# Side-chain swaps in an antibody Fv modelled against a DUF7344 protein

A histidine on one of the target's helices lay at the meeting point of the binder's heavy and light chains, with a helical arginine nearby facing the heavy-chain loops. The target was a DUF7344 domain-containing protein from Haloarculaceae, possibly a single domain of it, and the binder was an antibody Fv. All structures and binding outcomes were computed predictions, and none was measured.

Target sequence: MTQIHSDTDGTLVGAVELTDSDRHRLLTDERRRIALDVLSDRPGPVHLDELATEVATRESDTAMADPSAVERAAIALHHNHLPRLAASDIVEYDPETRQVH

Starting design: VH: QVQLQQSRAELARPGASVKMSCKASGYTDDDFYIQWVKQRPGQALEWIGYIDVEYGLTKNNQKFKDKATLTADKSSSTAYMQLSSLTSDDSAVYYCARFLIPDDYWGQGTTLTVSS VL: DIVLTQSPAILSVTPGDSVSLSCRASQSVSFFLHWYQQRSHESPRLLITYARNRASGIPSRFSGNGSGTDFTLNINSVETEDFGMYFCQQVYDAAFTFGGGTKLEIK

Computed backbone of the complex, before any changes:
Amino acid sequence: MTQIHSDTDGTLVGAVELTDSDRHRLLTDERRRIALDVLSDRPGPVHLDELATEVATRESDTAMADPSAVERAAIALHHNHLPRLAASDIVEYDPETRQVH
Amino acid sequence: QVQLQQSRAELARPGASVKMSCKASGYTDDDFYIQWVKQRPGQALEWIGYIDVEYGLTKNNQKFKDKATLTADKSSSTAYMQLSSLTSDDSAVYYCARFLIPDDYWGQGTTLTVSS
Amino acid sequence: DIVLTQSPAILSVTPGDSVSLSCRASQSVSFFLHWYQQRSHESPRLLITYARNRASGIPSRFSGNGSGTDFTLNINSVETEDFGMYFCQQVYDAAFTFGGGTKLEIK
């Protein structure tokens, strides 16, 4: 699968062709799997903040995650997980609007 | 725990290209991101971009998209920046630094001098 | 691009004074803002991550606050080693731009 993501805000994510092996390796990460489960449960786009709240809540095994755990999840999703998933065409992520499909 | 070692100072002519390196020593895992920063003497820091060393993915400042090319070699934990079509405006110190791991993980800088 | 405006450009103080440095963003960056110190002839040094979290090894006299567009770095009881440049960086969107810097100098 060949993909290149451009940031419409005038920055380009570099051209990298991720392999099927890369894609499988991405999906072994527990947080990335939880995020995908949350997204599959939703009929439309999900904002980063909602996704981070749900991910942190599921990771904590409680009814509600504390605010600092939600903050750390949002940081990791925004900078690490969502860009990697988007580069492998597993999700669509617009970092300007913070919407994930 | 990670130290970043940058390549030696470069002297180049206008129109040439140079490739700088930033090698991590110590254990690095799949969250290894390196940002690159330019600083001309007495001036502010300019962000060039970052590279996800694990997957080779980059985020680039549009200002530098035709100037700087970011690459990496995962097996050696080394990030690279190539600067092309050099002019005197490219004379600066270039730093690499860990992104997402916010401790004292800046390289020592590589000085580039472009002169005829 | 998101523009970060730091003020004042130069801040002259006596050791022992407490100071506040400002960084204002042209649009909201939420809490995605870092602060750096750079002493003469040195690499930058990370002070504060994500608006308010002190980096490892940073003395407690440094603190940060703010969100959205208005951010402050506080230095309580400035020490002689604190003189130098201070930069903010947003890590929210587009190019992860830096501010122009504030020079902290001895009065």
């Amino acid at each position: 699968m060949t993909q290149i993501h451009s940031d419409t805000d005038g920055t380009l994510v570099g051209a990298v062709e991720l392999t099927d092996s890369d894609r499988h390796r991405l999906l072994t990460d527990e947080r990335r799997r939880i995020a995908l489960d949350v997204l599959s449960d939703r009929p439309g786009p999900v904002h980063l903040d909602e996704l981070a709240t749900e991910v942190a809540t599921r990771e904590s095994d409680t009814a509600m995650a504390d605010p600092s755990a939600v903050e750390r999840a949002a940081i990791a999703l925004h900078h690490n997980h969502l860009p990697r998933l988007a580069a492998s065409d597993i999700v669509e992520y617009d970092p300007e609007t913070r919407q994930v499909h | 725990q990670v130290q970043l070692q940058q390549s030696r100072a470069e002297l180049a002519r206008p129109g040439a290209s140079v490739k700088m390196s930033c090698k991590a020593s110590g254990y690095t895992d799949d969250d290894f991101y390196i940002q690159w920063v330019k600083q001309r003497p007495g001036q502010a820091l300019e962000w060039i971009g970052y590279i996800d060393v694990e997957y080779g993915l980059t985020k680039n400042n549009q200002k530098f998209k035709d100037k700087a090319t970011l690459t990496a070699d995962k097996s050696s934990s080394t990030a690279y920046m190539q600067l092309s079509s050099l002019t005197s405006d490219d004379s600066a110190v270039y730093y690499c630094a860990r992104f997402l791991i916010p401790d004292d993980y800046w390289g020592q800088g590589t000085t580039l001098t472009v002169s005829s | 691009d998101i523009v970060l405006t730091q003020s004042p450009a130069i801040l002259s103080v006596t050791p022992g004074d407490s100071v506040s440095l400002s960084c204002r963003a042209s649009q909201s960056v939420s809490f995605f803002l870092h602060w750096y110190q750079q002493r003469s002839h040195e690499s930058p040094r990370l002070l504060i991550t994500y608006a308010r979290n002190r980096a490892s090894g940073i003395p407690s006299r440094f603190s940060g606050n703010g969100s959205g567009t208005d951010f402050t770095l506080n230095i309580n009881s400035v020490e002689t080693e604190d003189f130098g440049m201070y930069f903010c960086q947003q890590v929210y969107d587009a190019a992860f731009t830096f501010g122009g810097g504030t020079k902290l100098e001895i009065k």

Residues were numbered sequentially along each chain, without an antibody numbering scheme. Each candidate carried one swap and was compared with the parent sequence, meaning the best design up to that point. Residues labelled heavy-chain or light-chain belonged to the binder.

## CDR-L3 and CDR-H2

The first candidate, light-chain Asp93Ala, removed a CDR-L3 carboxylate that sat near the like-charged Asp9 of the target. On assessment, it was predicted to underperform the parent sequence and was set aside. The alanine made no steady contact. Removing a repulsion might have been expected to help, so the contacts did not explain the decline.

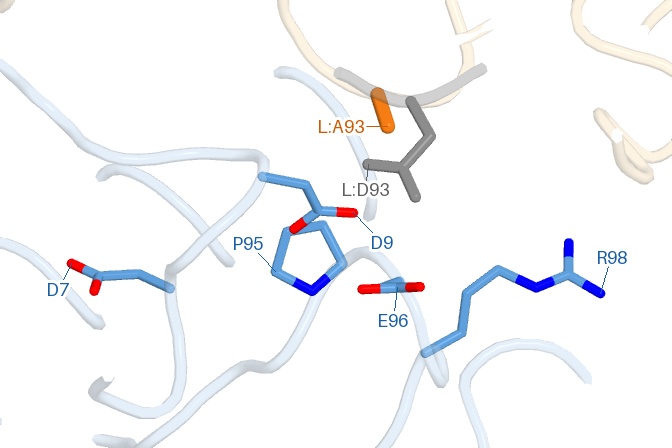
Light-chain Asp93Ala with target Asp9, Pro95, Glu96 and Arg98, showing the old side chain in gray, the new one in orange and target residues in blue. Here and below, any dashes link polar atoms that lie close in one sampled model; the description keeps to bonds found in a majority of the models.

Heavy-chain Asp52Asn neutralized a CDR-H2 residue that formed a salt bridge with target Arg84. The predicted result was much poorer binding. No reliable placement of the binder was found. Because asparagine is nearly the same shape as aspartate, the loss probably came from the missing negative charge opposite the arginine.

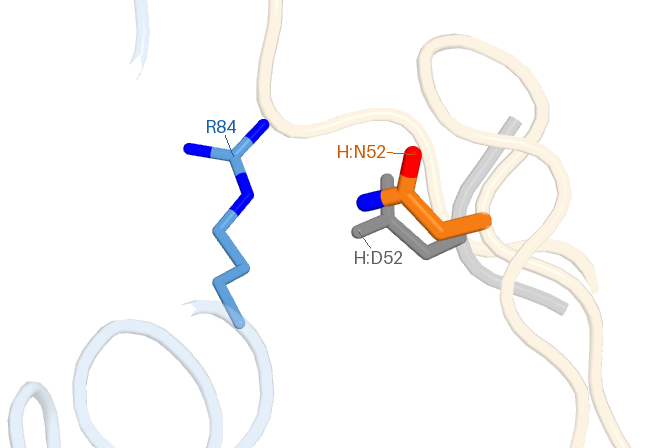
Heavy-chain Asp52Asn with target Arg84.

Heavy-chain Thr58Ala shortened a CDR-H2 residue whose backbone and side chain hydrogen-bonded to the backbone of target Gly14. By the model's reckoning, this candidate bound about as well as the parent sequence, which was retained. The alanine had no persistent contact, while neighboring heavy-chain Leu57 gained packing against target Leu18. The bonds to this target loop therefore appeared dispensable, or easily compensated.

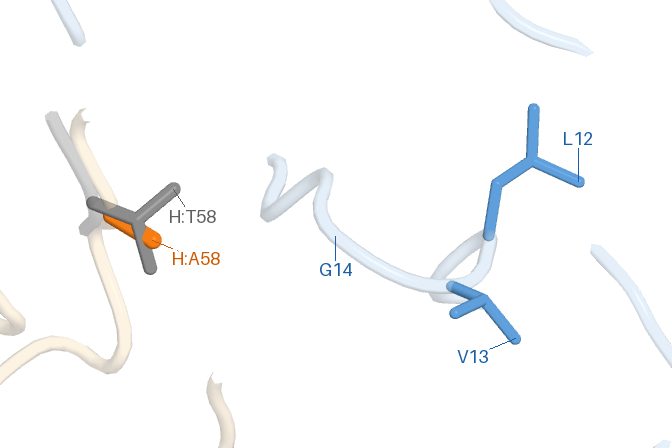
Heavy-chain Thr58Ala with target Leu12, Val13 and Gly14.

Heavy-chain Leu57Asn put an amide where leucine had rested against target Val16, Arg84 and Ala87. Predicted affinity fell sharply relative to the parent sequence. The complex could no longer be modelled with confidence. Valine, alanine and the aliphatic stem of arginine offer a largely nonpolar surface, which a shorter polar side chain probably covered poorly.

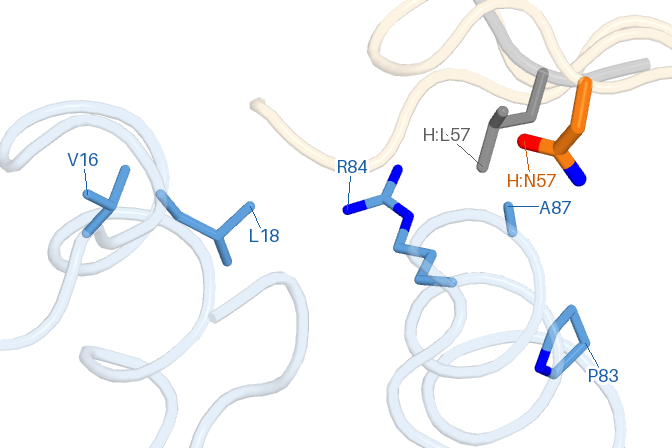
Heavy-chain Leu57Asn with target Val16, Leu18, Pro83, Arg84 and Ala87.

## The helical surface from Glu71 to Ala87

Heavy-chain Phe99Ala removed a CDR-H3 ring that packed against target His79. Judged against the parent sequence, the candidate's modelled hold on the target was far looser. Its position on the target was left uncertain. A methyl group could hardly replace the broad surface of the ring, and the swap may have opened a gap beside the histidine.

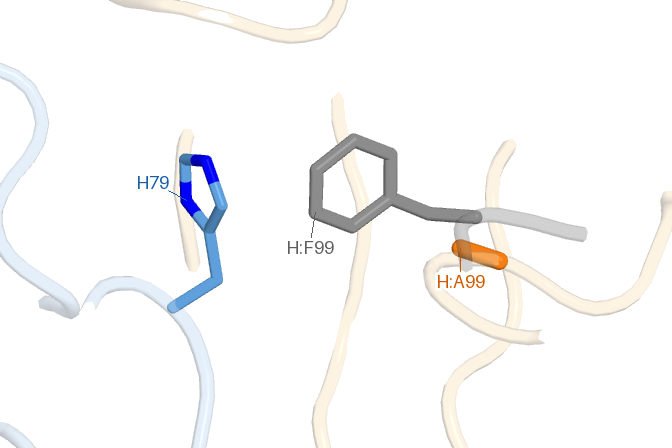
Heavy-chain Phe99Ala with target His79.

Light-chain Phe31Leu exchanged a CDR-L1 ring lying over target Glu71 and Ile75 for a branched aliphatic group. Compared with the parent sequence, the swap produced much looser predicted binding. No dependable binding mode emerged. Nonpolar character alone was evidently insufficient, perhaps because leucine lacked the reach or flat shape to lie along this surface.

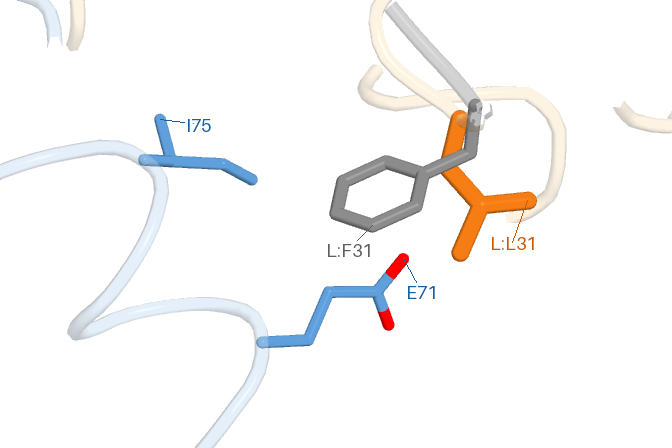
Light-chain Phe31Leu with target Glu71 and Ile75.

Heavy-chain Leu57Pro returned to the CDR-H2 leucine that covered target Val16, Arg84 and Ala87. When assessed, this candidate was predicted to fall far short of the parent sequence. As with asparagine, the binder had no convincing placement. Both results were consistent with a need for a projecting nonpolar side chain, and proline may also have strained the loop backbone.

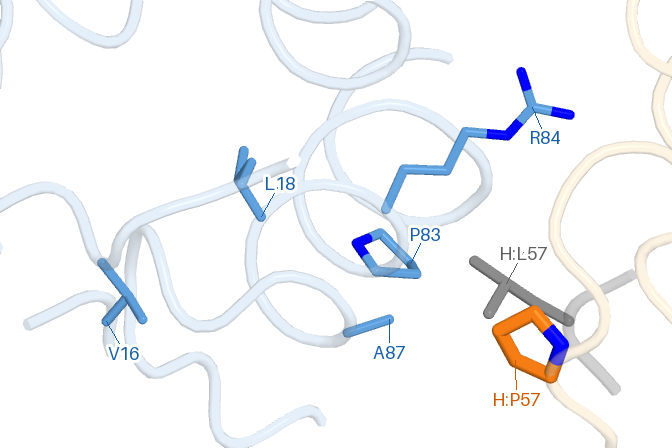
Heavy-chain Leu57Pro with target Val16, Leu18, Pro83, Arg84 and Ala87.

Heavy-chain Tyr33Asn replaced a CDR-H1 tyrosine that both packed against and hydrogen-bonded to target Asn80 and Arg84. The computed verdict was far poorer binding. The prediction did not settle on a trustworthy complex. Asparagine can form hydrogen bonds but is much shorter and has no ring, so it probably could not fill the same space.

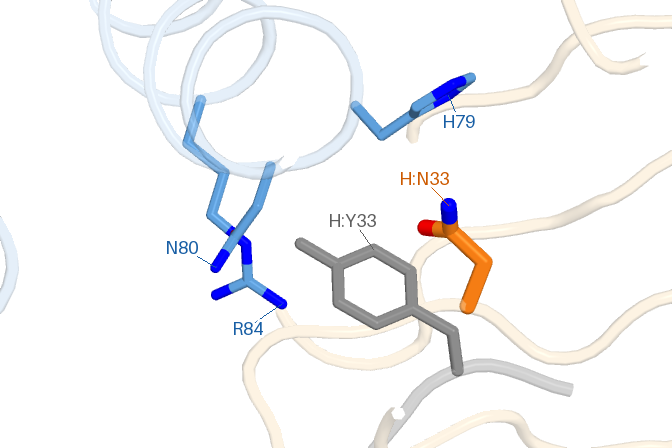
Heavy-chain Tyr33Asn with target His79, Asn80 and Arg84.

Light-chain Phe32Leu altered a CDR-L1 ring set against target Ile75, His78 and His79. The model rated this candidate a much weaker binder than the parent sequence, so the starting design remained the parent. The interface was too uncertain to describe. A flat aromatic ring plausibly fitted the adjacent histidines better than a branched side chain could.

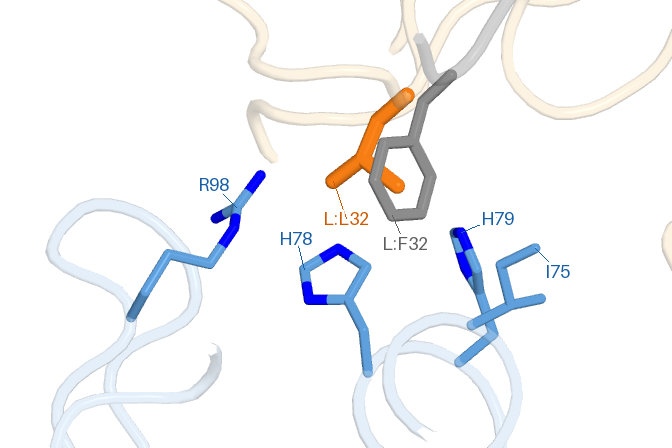
Light-chain Phe32Leu with target Ile75, His78, His79 and Arg98.

## The light chain around His78, His79 and Arg98

Light-chain Tyr92Leu changed a CDR-L3 residue that lay against target Arg98 and hydrogen-bonded through its backbone to target His78 and Arg98. Predicted affinity rose greatly, and the candidate became the parent sequence. Leucine kept the packing on Arg98 and the backbone bond to His78. The backbone bond to Arg98 disappeared, as did the contact between light-chain Phe32 and target Ile75. These losses did not account for the gain, although the smaller side chain may have let the loop settle more comfortably.

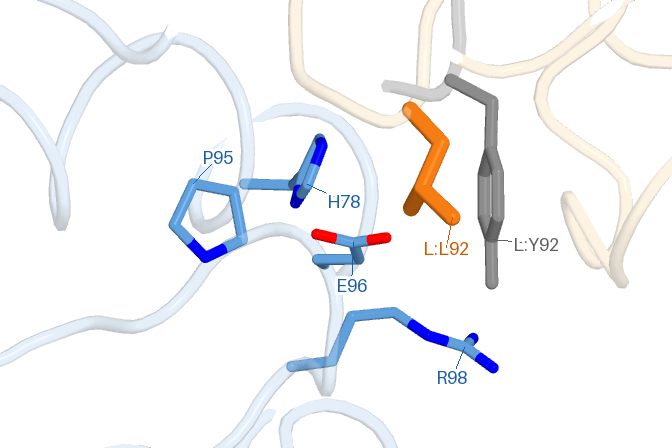
Light-chain Tyr92Leu with target His78, Pro95, Glu96 and Arg98.

Light-chain Phe96Leu, built on this new parent, replaced a CDR-L3 ring that only grazed target His79. The candidate's predicted hold was looser than that of the parent sequence, and the swap was dropped. Leucine did not consistently reach the target. So faint a contact seemed an incomplete explanation, and the ring may also have supported the surrounding binder loops.

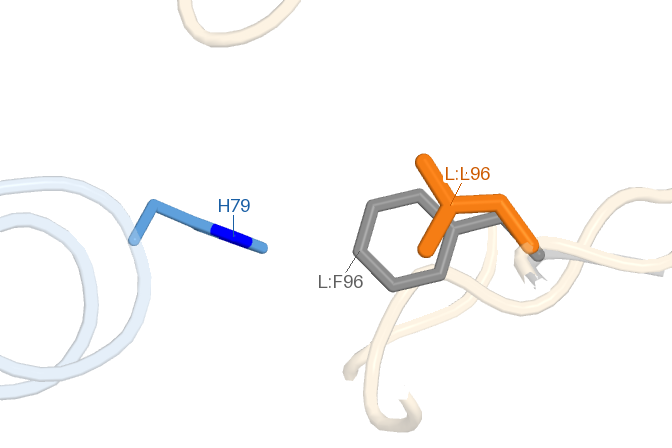
Light-chain Phe96Leu with target His79.

Light-chain Ser30Thr added a methyl group to a CDR-L1 serine that hydrogen-bonded to target Arg98. The swap produced roughly equivalent modelled binding and was not adopted. Threonine merely brushed the arginine, which suggested that the serine's hydrogen bond contributed little.

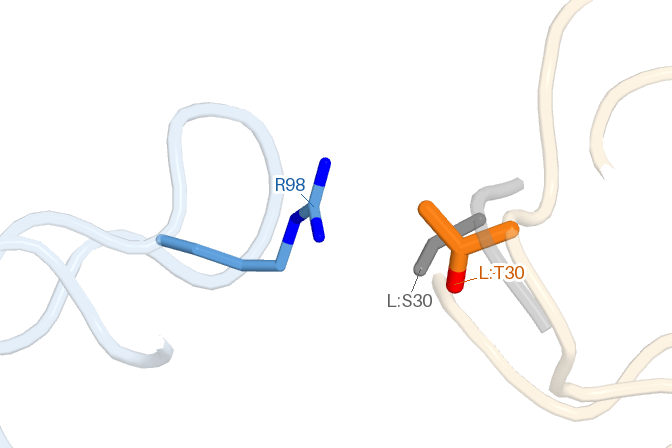
Light-chain Ser30Thr with target Arg98.

## CDR-H1 and the light-chain loops

Heavy-chain Tyr33Phe removed only the hydroxyl from the tyrosine that packed against and hydrogen-bonded to target Asn80 and Arg84. On assessment, the candidate was predicted to perform like the parent sequence, and tyrosine was kept. Phenylalanine preserved the packing without the hydrogen bonds. Together with the asparagine result, this pointed to the ring as the important part of the residue.

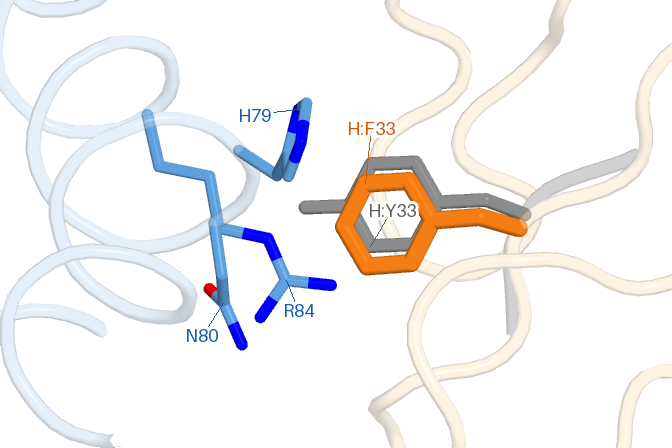
Heavy-chain Tyr33Phe with target His79, Asn80 and Arg84.

Light-chain Asp93Asn revisited the CDR-L3 aspartate. In the current parent it packed on target Pro95 and Glu96, hydrogen-bonded to the Glu96 backbone, and lay near the negative charges of target Asp94 and Glu96. The predicted bottom line was essentially unaffected binding, so the parent sequence stood. Asparagine retained only the packing on Glu96, and heavy-chain Phe99 lost its contact with target His79. Relief of repulsion may have offset these losses. Given the alanine result on the earlier parent, size or polarity seemed to matter more here than charge.

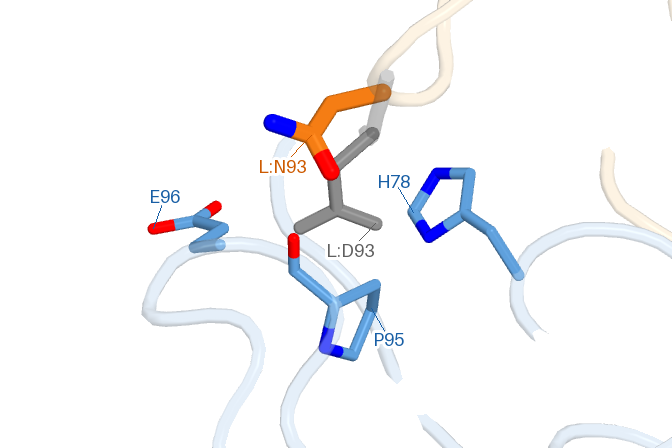
Light-chain Asp93Asn with target His78, Pro95 and Glu96.

Light-chain Phe31Arg introduced a long, positively charged side chain in place of the ring on target Glu71 and Ile75. The model reckoned this candidate about as good a binder as the parent sequence, and it was not carried forward. Arginine gave up the packing and formed a salt bridge with target Asp49, while approaching the like-charged target Arg98. Its length may have allowed a compensating interaction unavailable to leucine, though the two swaps were made on different parents.

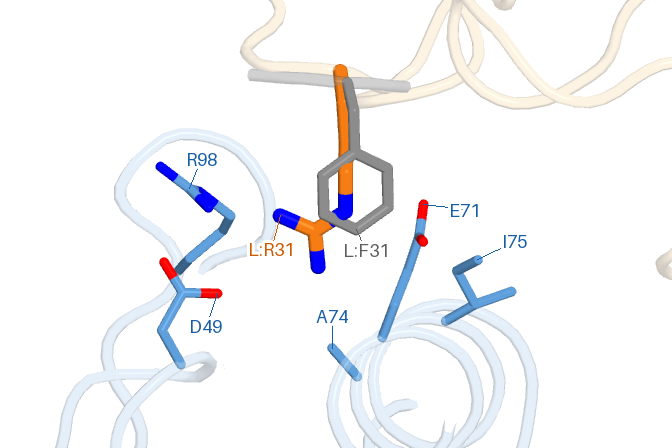
Light-chain Phe31Arg with target Asp49, Glu71, Ile75 and Arg98.

Light-chain Gln27Glu placed a negative charge on a CDR-L1 residue that hydrogen-bonded to target Glu96. Computed affinity stayed about level with the parent sequence, which was retained. The glutamate made no lasting contact, as was reasonable for an acid facing another acid, and light-chain Leu92 no longer packed on target Arg98. The original bond was probably of minor value.

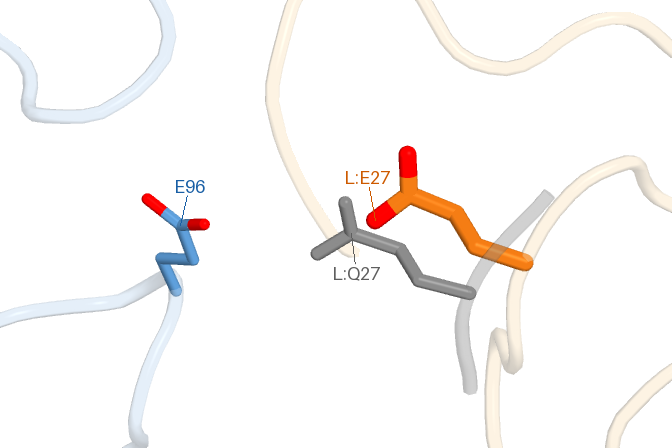
Light-chain Gln27Glu with target Glu96.

Light-chain Val91His enlarged a CDR-L3 residue that packed on target His79 and bonded to it through the backbone. The modelled hold was neither firmer nor looser than that of the parent sequence, so valine stayed. Histidine still packed on His79, but its backbone bond went to target His78. Preserving both kinds of interaction may have explained the tolerance.

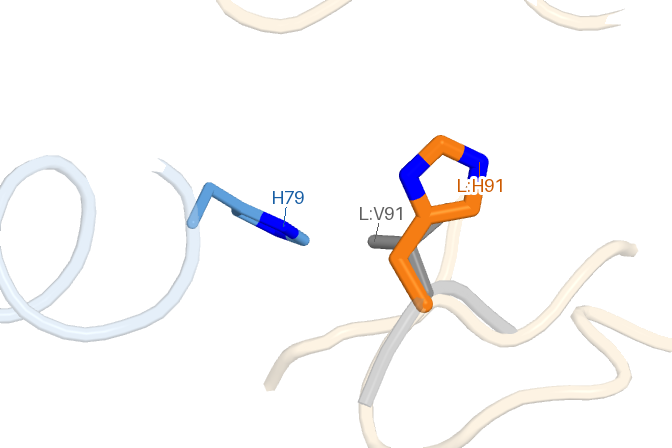
Light-chain Val91His with target His79.

Light-chain Ala94Val added a branched side chain at a CDR-L3 position with no steady target contact. The swap produced tighter predicted binding, and the candidate replaced the parent sequence. Valine also made no regular contact, but the binder shifted on the target. The benefit was probably indirect, perhaps through loop shape, and the contacts did not establish its cause.

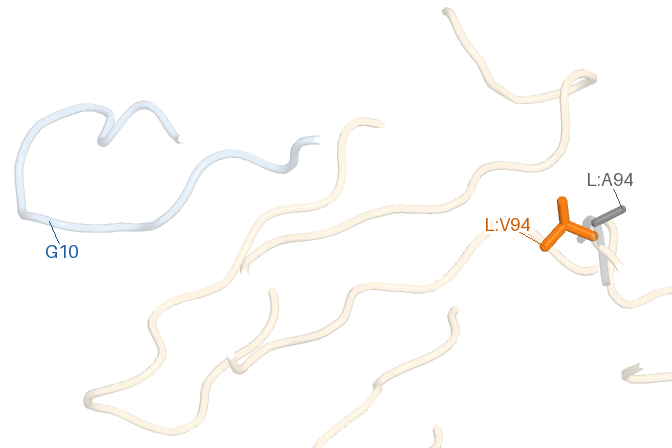
Light-chain Ala94Val with target Gly10.

## The whole interface

The best design overall carried light-chain Tyr92Leu/Ala94Val, both in CDR-L3. It was predicted to bind far better than the starting design, and its interface was modelled with confidence.

Final design: VH: QVQLQQSRAELARPGASVKMSCKASGYTDDDFYIQWVKQRPGQALEWIGYIDVEYGLTKNNQKFKDKATLTADKSSSTAYMQLSSLTSDDSAVYYCARFLIPDDYWGQGTTLTVSS VL: DIVLTQSPAILSVTPGDSVSLSCRASQSVSFFLHWYQQRSHESPRLLITYARNRASGIPSRFSGNGSGTDFTLNINSVETEDFGMYFCQQVLDVAFTFGGGTKLEIK

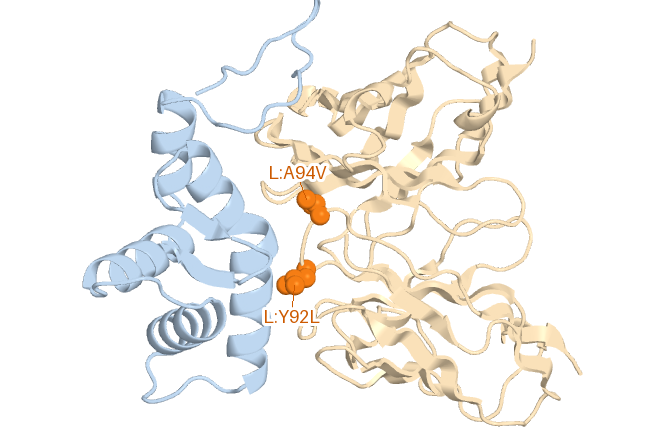
The whole final complex, with the target in pale blue, the binder in pale orange and the side chains that differ from the start as orange spheres.

## What the predictions favored at this target

The predictions favored an interface anchored on target Arg84 and His79. Around Arg84, they called for a negative charge at heavy-chain 52, an aromatic ring at heavy-chain 33 with or without a hydroxyl, and leucine at heavy-chain 57 to cover the adjoining nonpolar patch. Around His79, they favored phenylalanine at heavy-chain 99 and at light-chain 32 and 96, while light-chain 91 accepted valine or histidine. Light-chain 31 was served by either a ring on target Glu71 and Ile75 or an arginine reaching target Asp49.

In CDR-L3, the models preferred leucine to tyrosine at light-chain 92, beside target Arg98, and valine to alanine at light-chain 94. Aspartate or asparagine suited light-chain 93. The side-chain hydrogen bonds of heavy-chain Thr58 and light-chain Gln27 and Ser30 each appeared expendable.

The predictions argued against neutralizing heavy-chain Asp52, putting asparagine or proline at heavy-chain 57, and trimming light-chain 93 to alanine. They also argued against replacing the rings at heavy-chain 33 and 99 or light-chain 31, 32 and 96 with smaller, nonaromatic side chains.